Biochemist: What are the two sequences?

Structural biologist: The target is a DUF6699 domain-containing protein from Brassicaceae: MGNTLIQPLNLSSLLDSVSWTISEPTSTANVIIDSFSASGHKDIERISLSAFFDAKKNDSFTHSMRLLTESERMELVYKNHFITLLLPIDWYGEMGPSSRSYFSETGFTCQQILQHIYEFYQENMSEEEIKAAIHTNSRQSEKLRAADSVLKDGKTVFKRIQYLGSQNGFEMLKRVSSFNCSNIYELIIKA

The starting design is a 65-residue minibinder: NVQELIHQIMIELLKNSDDPELQKIVIKEGIERIDEKMKTADDDEKKILQFFKEFLEEIEEELEQ

Predicted complex (target, then binder):
């Protein structure tokens, strides 16, 4: 009875191909079909800038991008019952990330993962997060302080996506651990 | 409340990611906290806590000593 404990603890490669702006509903998430990567060539450093620009200009270098299909959204991308996500609060990393642990009796579909991320950023910052953010001397905290001074109706509400800012592209979930059975992943965002 | 307990245990495991012996201690203490939480948990919470307890036991087994 060969029980392979090394069976993939990694996320499905589908998530590596997702292109999505986290401030938008998950229904807008796309998949990138990268024909350049499919060629298997690893000599990108030898490609001249002129050849690169020509390919990009003619769209022969670019990739098809389409919405995720329902089948792809329902694909199980992580088969464990628990996943812990480290979710950045700010773009510059001056605050440590927040973390959330999620449970699923059947594992996690692509849609579930994206939806958890979306919902986290649509939630209001906690009182502790706001206090910590106001006390940092960062560019992002200026936005919070300005919003707080404008909203003087006794409601100091600021969504995490508003604090994160306009540079909120999904890039990947990166496993965090020197420990192979870890279920902790860090969300990496891009411009 | 149950999510917070799970979160705290997972963060402690992360903080000790390069020390398997400390992770074993975190797991054993975490299981004790889970068992205590079970006494006041409703049925849905008990189900989640039981799955998480089993998850921690799998990690403990993989740490092997």
């Amino acid at each position: 009875m060969g029980n392979t404990l090394i069976q993939p603890l990694n996320l499905s490669s589908l998530l590596d191909s997702v292109s999505w702006t986290i401030s938008e509903p998950t229904s807008t998430a796309n998949v990138i079909i990268d024909s350049f990567s499919a060629s298997g060539h690893k000599d990108i450093e030898r490609i001249s800038l002129s050849a690169f620009f020509d390919a990009k200009k003619n769209d022969s270098f670019t990739h098809s991008m389409r919405l995720l299909t329902e089948s792809e959204r329902m694909e199980l991308v992580y088969k464990n019952h628990f996943i812990t996500l480290l979710l950045p609060i700010d773009w510059y990393g001056e605050m440590g990330p927040s973390s959330r642990s999620y449970f699923s009796e059947t594992g996690f579909t692509c849609q579930q993962i994206l939806q958890h991320i979306y919902e986290f950023y649509q939630e209001n910052m906690s009182e502790e997060e706001i206090k910590a953010a106001i006390h940092t001397n960062s560019r992002q905290s200026e936005k919070l302080r300005a919003a707080d001074s404008v909203l003087k109706d006794g409601k100091t509400v600021f969504k995490r996506i508003q604090y994160l800012g306009s540079q909120n592209g999904f890039e990947m979930l990166k496993r965090v651990s020197s420990f192979n059975c870890s279920n902790i992943y860090e969300l990496i965002i891009k411009a | 409340n149950v999510q917070e307990l799970i979160h705290q245990i997972m963060i402690e495991l992360l903080k000790n990611s390069d020390d398997p012996e400390l992770q074993k201690i975190v797991i054993k203490e975490g299981i004790e906290r889970i068992d205590e939480k079970m006494k006041t948990a409703d049925d849905d919470e008990k189900k989640i806590l039981q799955f998480f307890k089993e998850f921690l036991e799998e990690i403990e087994e993989e740490l092997e000593q």

All structures and binding effects here are computed, with no experimental measurements behind them.

Biochemist: Where does the binder sit?

Structural biologist: Against target strands carrying F82, L86, S99 to F103 and I184, and the neighbouring loops. From binder helix 1, H7 hydrogen-bonds to target S99, while M10 and L14 lie against target I184. From helix 3, I48, F51, F52 and F55 cover the target's F82 and F103 patch, and K47 forms a salt bridge with target E105.

Biochemist: What does D18Y do in the binder's loop?

Structural biologist: The predicted effect is neutral. Neither aspartate nor tyrosine keeps hold of the target. Binder E62 picks up target I6, but the starting design remains the incumbent.

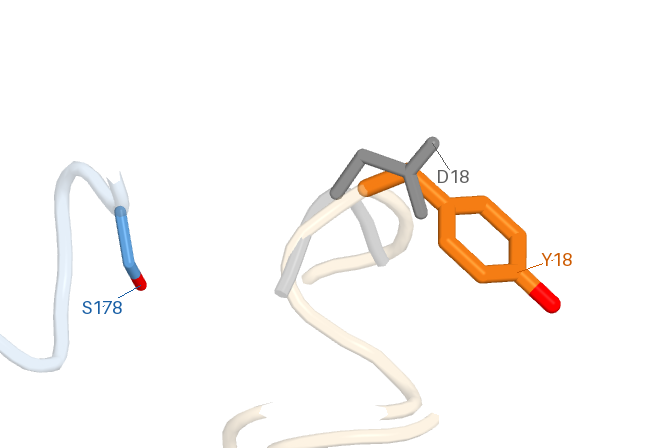
D18Y near target S178, with the old side chain gray, the new one orange and target residues blue. These views use one predicted model apiece and draw its polar contacts as dashes; only those that persist from model to model count as bonds in the text.

Biochemist: And D18Q?

Structural biologist: It is level with the incumbent by the score. Glutamine finds no lasting partner either, so this position seems to contribute little.

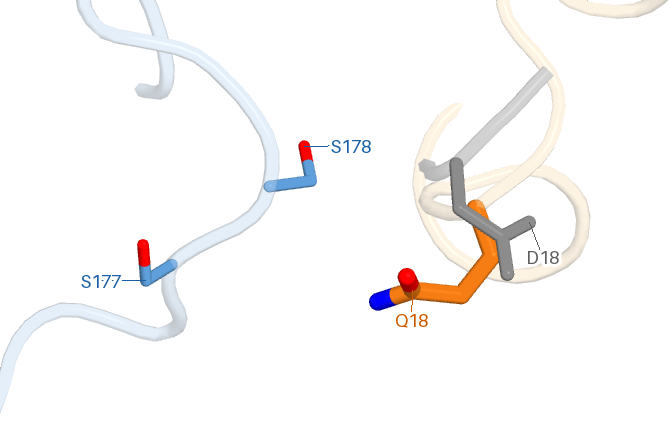
D18Q beside target S177 and S178.

Biochemist: How about Q23F in helix 2, with K47H?

Structural biologist: The modelled interaction is about as strong as before. Binder residue 23 moves from target F179 to N180 and C181, while binder I59 loses C181. H47 replaces the salt bridge to target E105 with a hydrogen bond and packing. Neither substitution is kept.

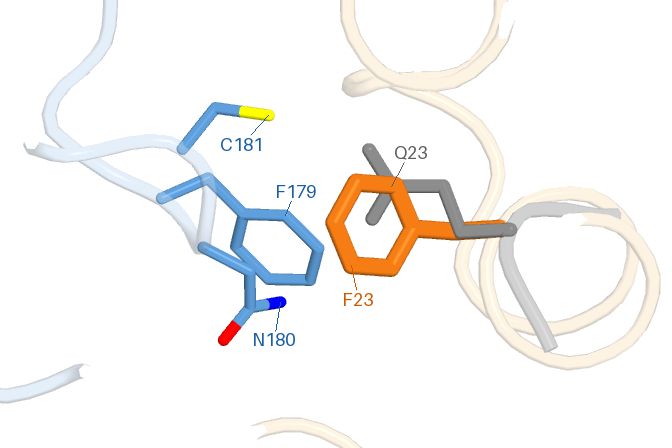
Q23F with target F179, N180 and C181.

Biochemist: What happens with L14F and I48L?

Structural biologist: The predicted effect is negative. Binder L14 normally rests on target L86 and I184, and I48 on target F103, but the variant has no reliable placement. Both patches may be sensitive to shape, though I cannot blame either substitution alone.

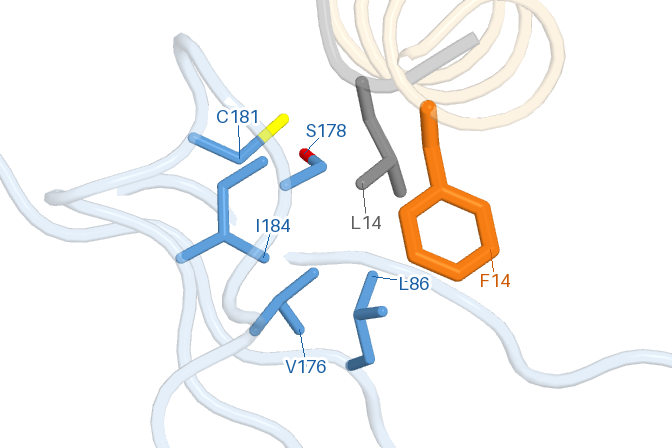
L14F among target L86, V176, S178, C181 and I184.

Biochemist: And K47R with F55I?

Structural biologist: That design is inferior by the score. In the incumbent, K47 pairs with target E105 and F55 lies against target F82 and N183. Arginine keeps the charge and isoleucine stays nonpolar, yet the prediction yields no dependable arrangement, leaving the cause unclear.

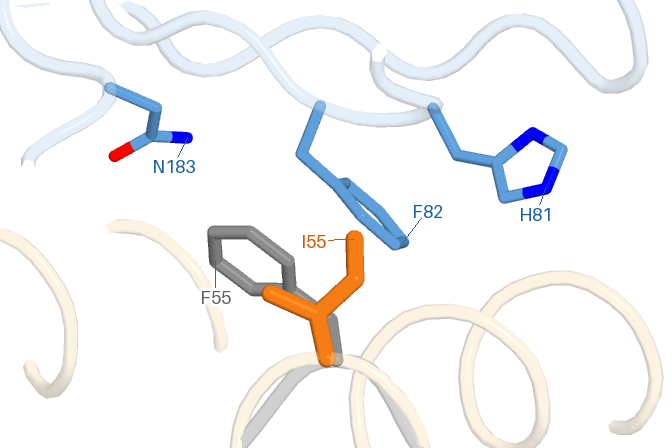
F55I laid onto the earlier design's pose, with target H81, F82 and N183.

Biochemist: What about Q3L, at the start of helix 1?

Structural biologist: It is expected to enhance affinity greatly, and becomes the incumbent. Glutamine has no stable partner, whereas leucine grazes target S101, Y102 and F103. Binder I6 gains target F82, H7 gains R100, and Q23 trades F179 for a hydrogen bond to N180. Binder F55 loses target F82, and I59 loses C181. A nonpolar side chain may seat the helix better beside these aromatics, but its light touch hardly explains so large a gain.

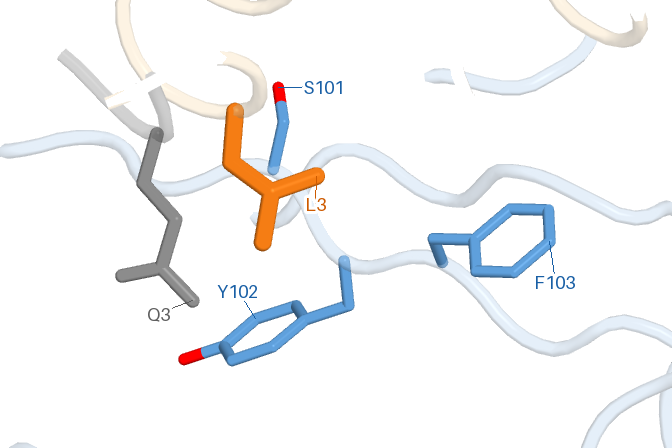
Q3L next to target S101, Y102 and F103.

Biochemist: With L3 in place, how do M10R and E58Q fare?

Structural biologist: The modelled interaction gets much weaker. Binder residue 10 leaves target I184 and hydrogen-bonds to T84 and the N183 backbone. Residue 58 goes from brushing target T4 to lying against target I6. Binder H7 adds a bond to target S101, while Q23 and E62 lose loop packing. The extra hydrogen bonds evidently fail to compensate, although the pairing obscures each substitution's share.

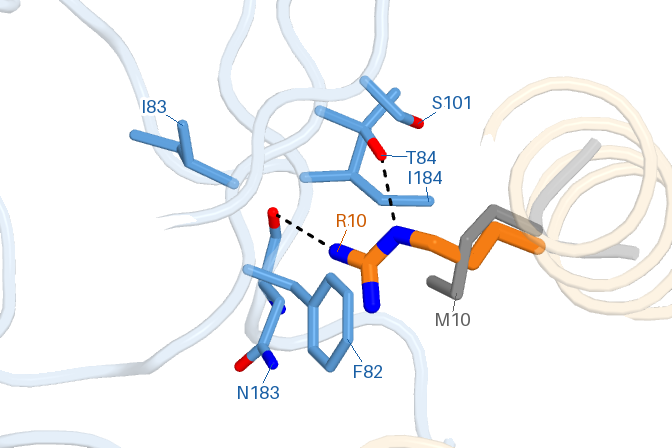
M10R with target F82, T84, N183, I184 and their neighbours.

Biochemist: What does I6K do in the binder?

Structural biologist: The predicted effect is strongly negative. Isoleucine sits against target F82, and with lysine no trustworthy complex emerges. Burying a charge at this hydrophobic contact is probably costly.

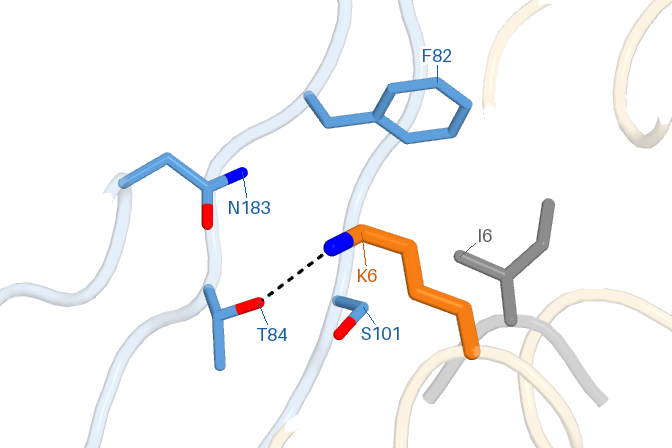
I6K facing target F82, T84, S101 and N183.

Biochemist: And I11T together with E62M?

Structural biologist: The pair is expected to reduce affinity sharply. Binder residue 11 turns a faint touch on target S99 into a hydrogen bond, and residue 62 shifts from target F179 to I6 and N180. Binder L13, Q23 and F55 gain loop packing, but binder I6 loses target F82, H7 loses R100, and Q23 loses its N180 bond. Helix 1 may be less well seated, through either substitution.

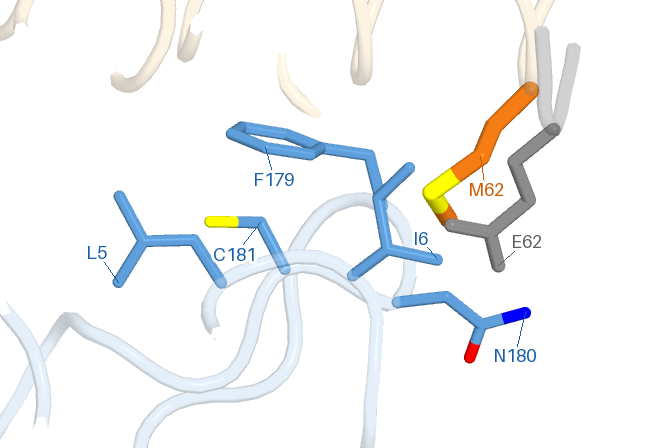
E62M with target L5, I6, F179, N180 and C181.

Biochemist: How does S17A, in the binder's loop, compare?

Structural biologist: It is roughly tied by the score. Serine only skims target S178, while alanine nestles against S178 and F179. The binder shifts, with Q23 gaining target F179 and both Q23 and I59 leaving N180. These exchanges may cancel, and the incumbent stays.

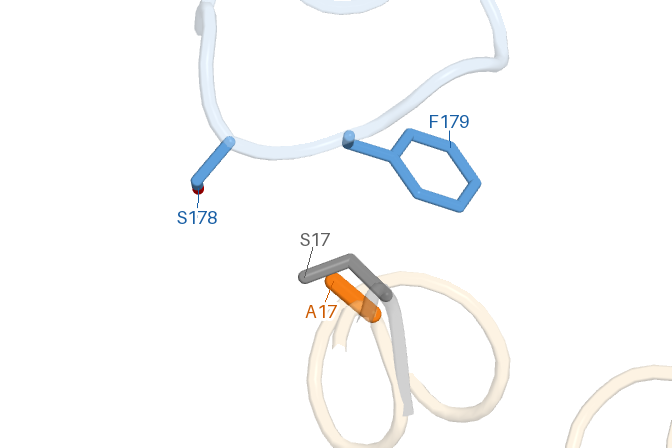
S17A beside target S178 and F179.

Biochemist: What about I6V in the binder?

Structural biologist: The modelled interaction gets stronger, and this design takes over as incumbent. Valine keeps isoleucine's contact with target F82, while binder Q23 releases target N180 and E62 releases F179. No new contact explains the gain. Taken with lysine, it suggests that this position suits a compact, nonpolar side chain.

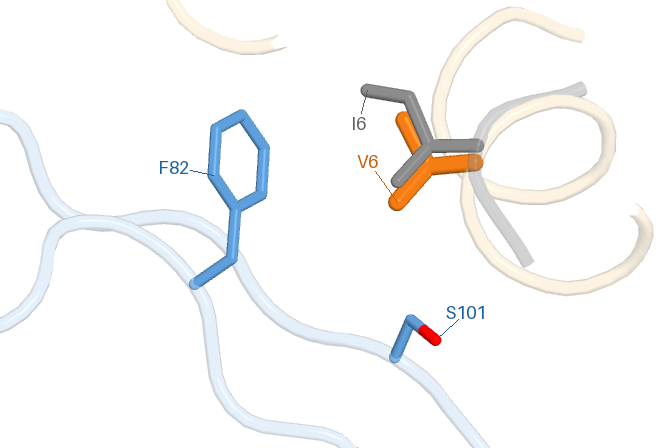
I6V with target F82 and S101.

Biochemist: On top of L3 and V6, what do H7S and F55Y do?

Structural biologist: The predicted effect is positive, and both join the incumbent. Binder H7 hydrogen-bonds to target S99, including its backbone, and leans on R100. Serine keeps a bond to S99 and uses its own backbone to bond to target S101. Where F55 merely brushes target N183, tyrosine, with its added hydroxyl, bonds to the C181 backbone. Binder V6 also gains target S101, and I11 settles against S99. The smaller serine may let helix 1 approach the strand, but the credit belongs to the pair.

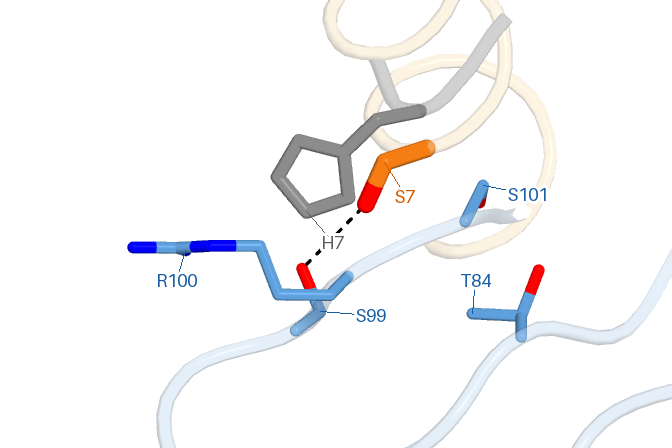
H7S with target T84, S99, R100 and S101.

Biochemist: And E58D in helix 3?

Structural biologist: Expected affinity is essentially unchanged. Glutamate grazes target L5 and the shorter aspartate meets target I6, an exchange that leaves the incumbent in place.

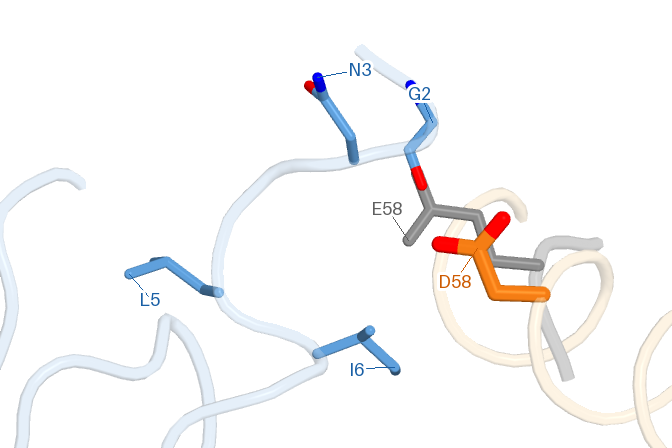
E58D near target G2, N3, L5 and I6.

Biochemist: What does E62N do?

Structural biologist: Its predicted effect is negligible, so it is not kept. Binder E62 now has no persistent partner, and asparagine only just reaches target N180.

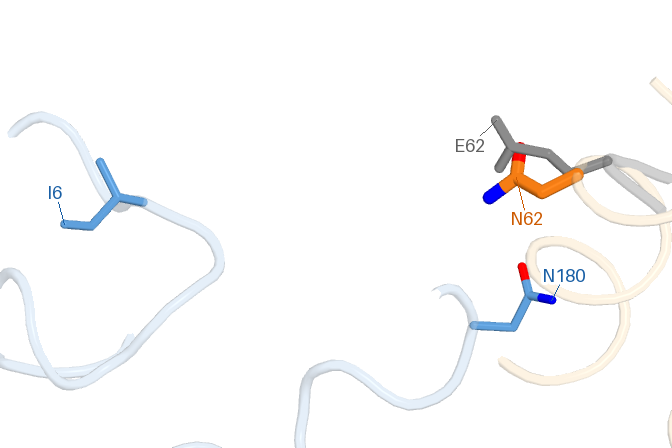
E62N with target I6 and N180.

Biochemist: And E62D, which retains the charge?

Structural biologist: It matches the incumbent by the score, without replacing it. Aspartate adds only glancing contacts with target M1, I6 and N180. Charge seems to matter little here.

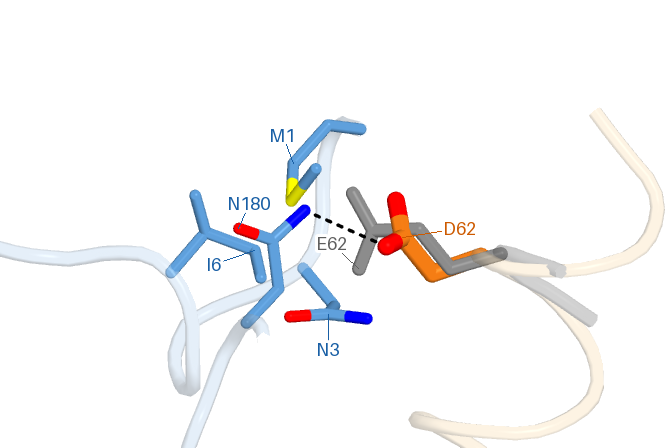
E62D near target M1, N3, I6 and N180.

Biochemist: What about M10R on its own?

Structural biologist: It is expected to reduce affinity. Arginine again abandons target I184, this time lying against N183 and bonding to the S182 backbone. Binder S7 loses its S99 bond and rearranges its bonding to S101, while K47 gains target F103. This design isolates the substitution, and suggests that polar contacts are a poor replacement for methionine's hydrophobic packing.

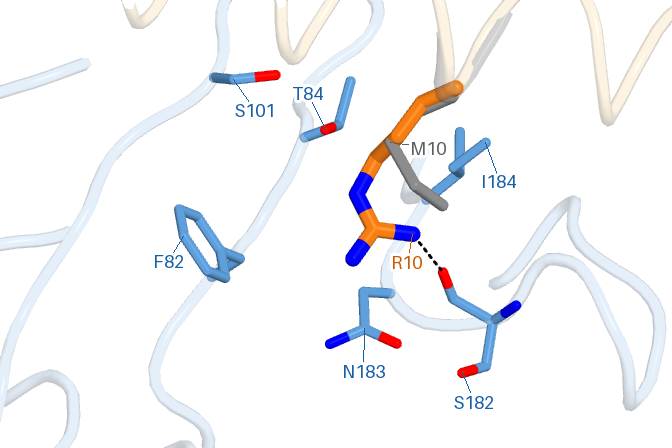
M10R with target S182, N183, I184 and their neighbours.

Biochemist: How does E58F fare?

Structural biologist: The modelled interaction holds about steady. Phenylalanine swaps glutamate's slight touch on target L5 for packing against C181, and binder K47 adds packing with target E105. Those contacts bring no clear benefit, so the incumbent stays.

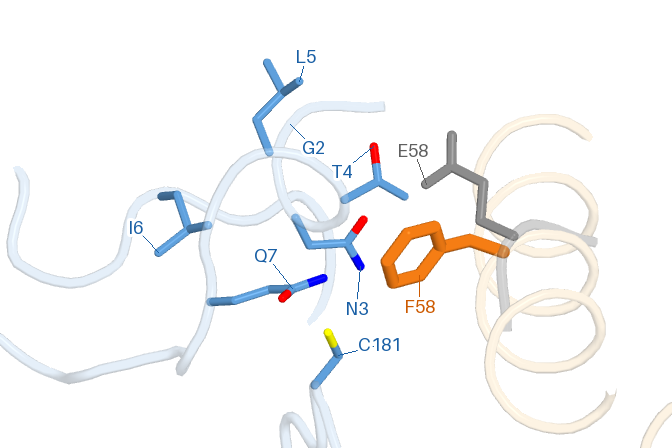
E58F with target G2 to Q7 and C181.

Biochemist: Which design is best overall?

Structural biologist: The one carrying Q3L, I6V, H7S and F55Y. It is far superior to the start by the score, and its interface is predicted with confidence: NVLELVSQIMIELLKNSDDPELQKIVIKEGIERIDEKMKTADDDEKKILQFFKEYLEEIEEELEQ

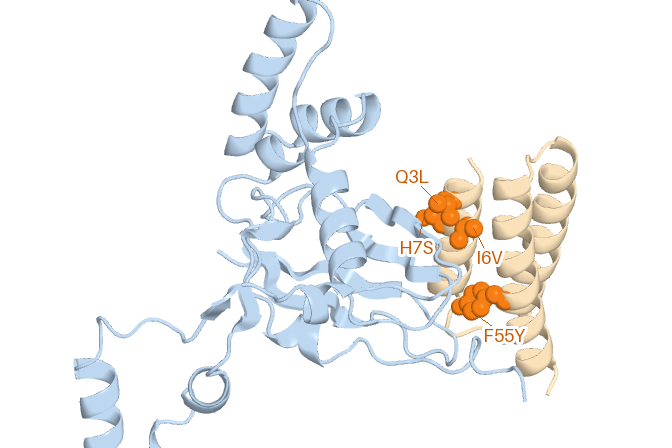
The final complex, with the target pale blue, the binder pale orange and side chains that differ from the start as orange spheres.

Biochemist: So what does this target want from a binder?

Structural biologist: The predictions favor nonpolar side chains along helix 1: L3 against target Y102, a compact V6 against F82, M10 against I184, and L14 against V176 and I184, with I11 resting on S99. On helix 3, binder I48, F51 and F52 cover the target's F82 and F103 patch, flanked by K47 pairing with target E105 and I59 against C181. As a pair, a small polar S7 bonding to target S99 and S101 and Y55 bonding to the C181 backbone are also favored.

The predictions argue against lysine at binder position 6 and arginine at 10, and for caution with the combinations L14F with I48L, K47R with F55I, and I11T with E62M. Single substitutions tried at binder positions 17, 18, 58 and 62 make little predicted difference, even when they add contacts.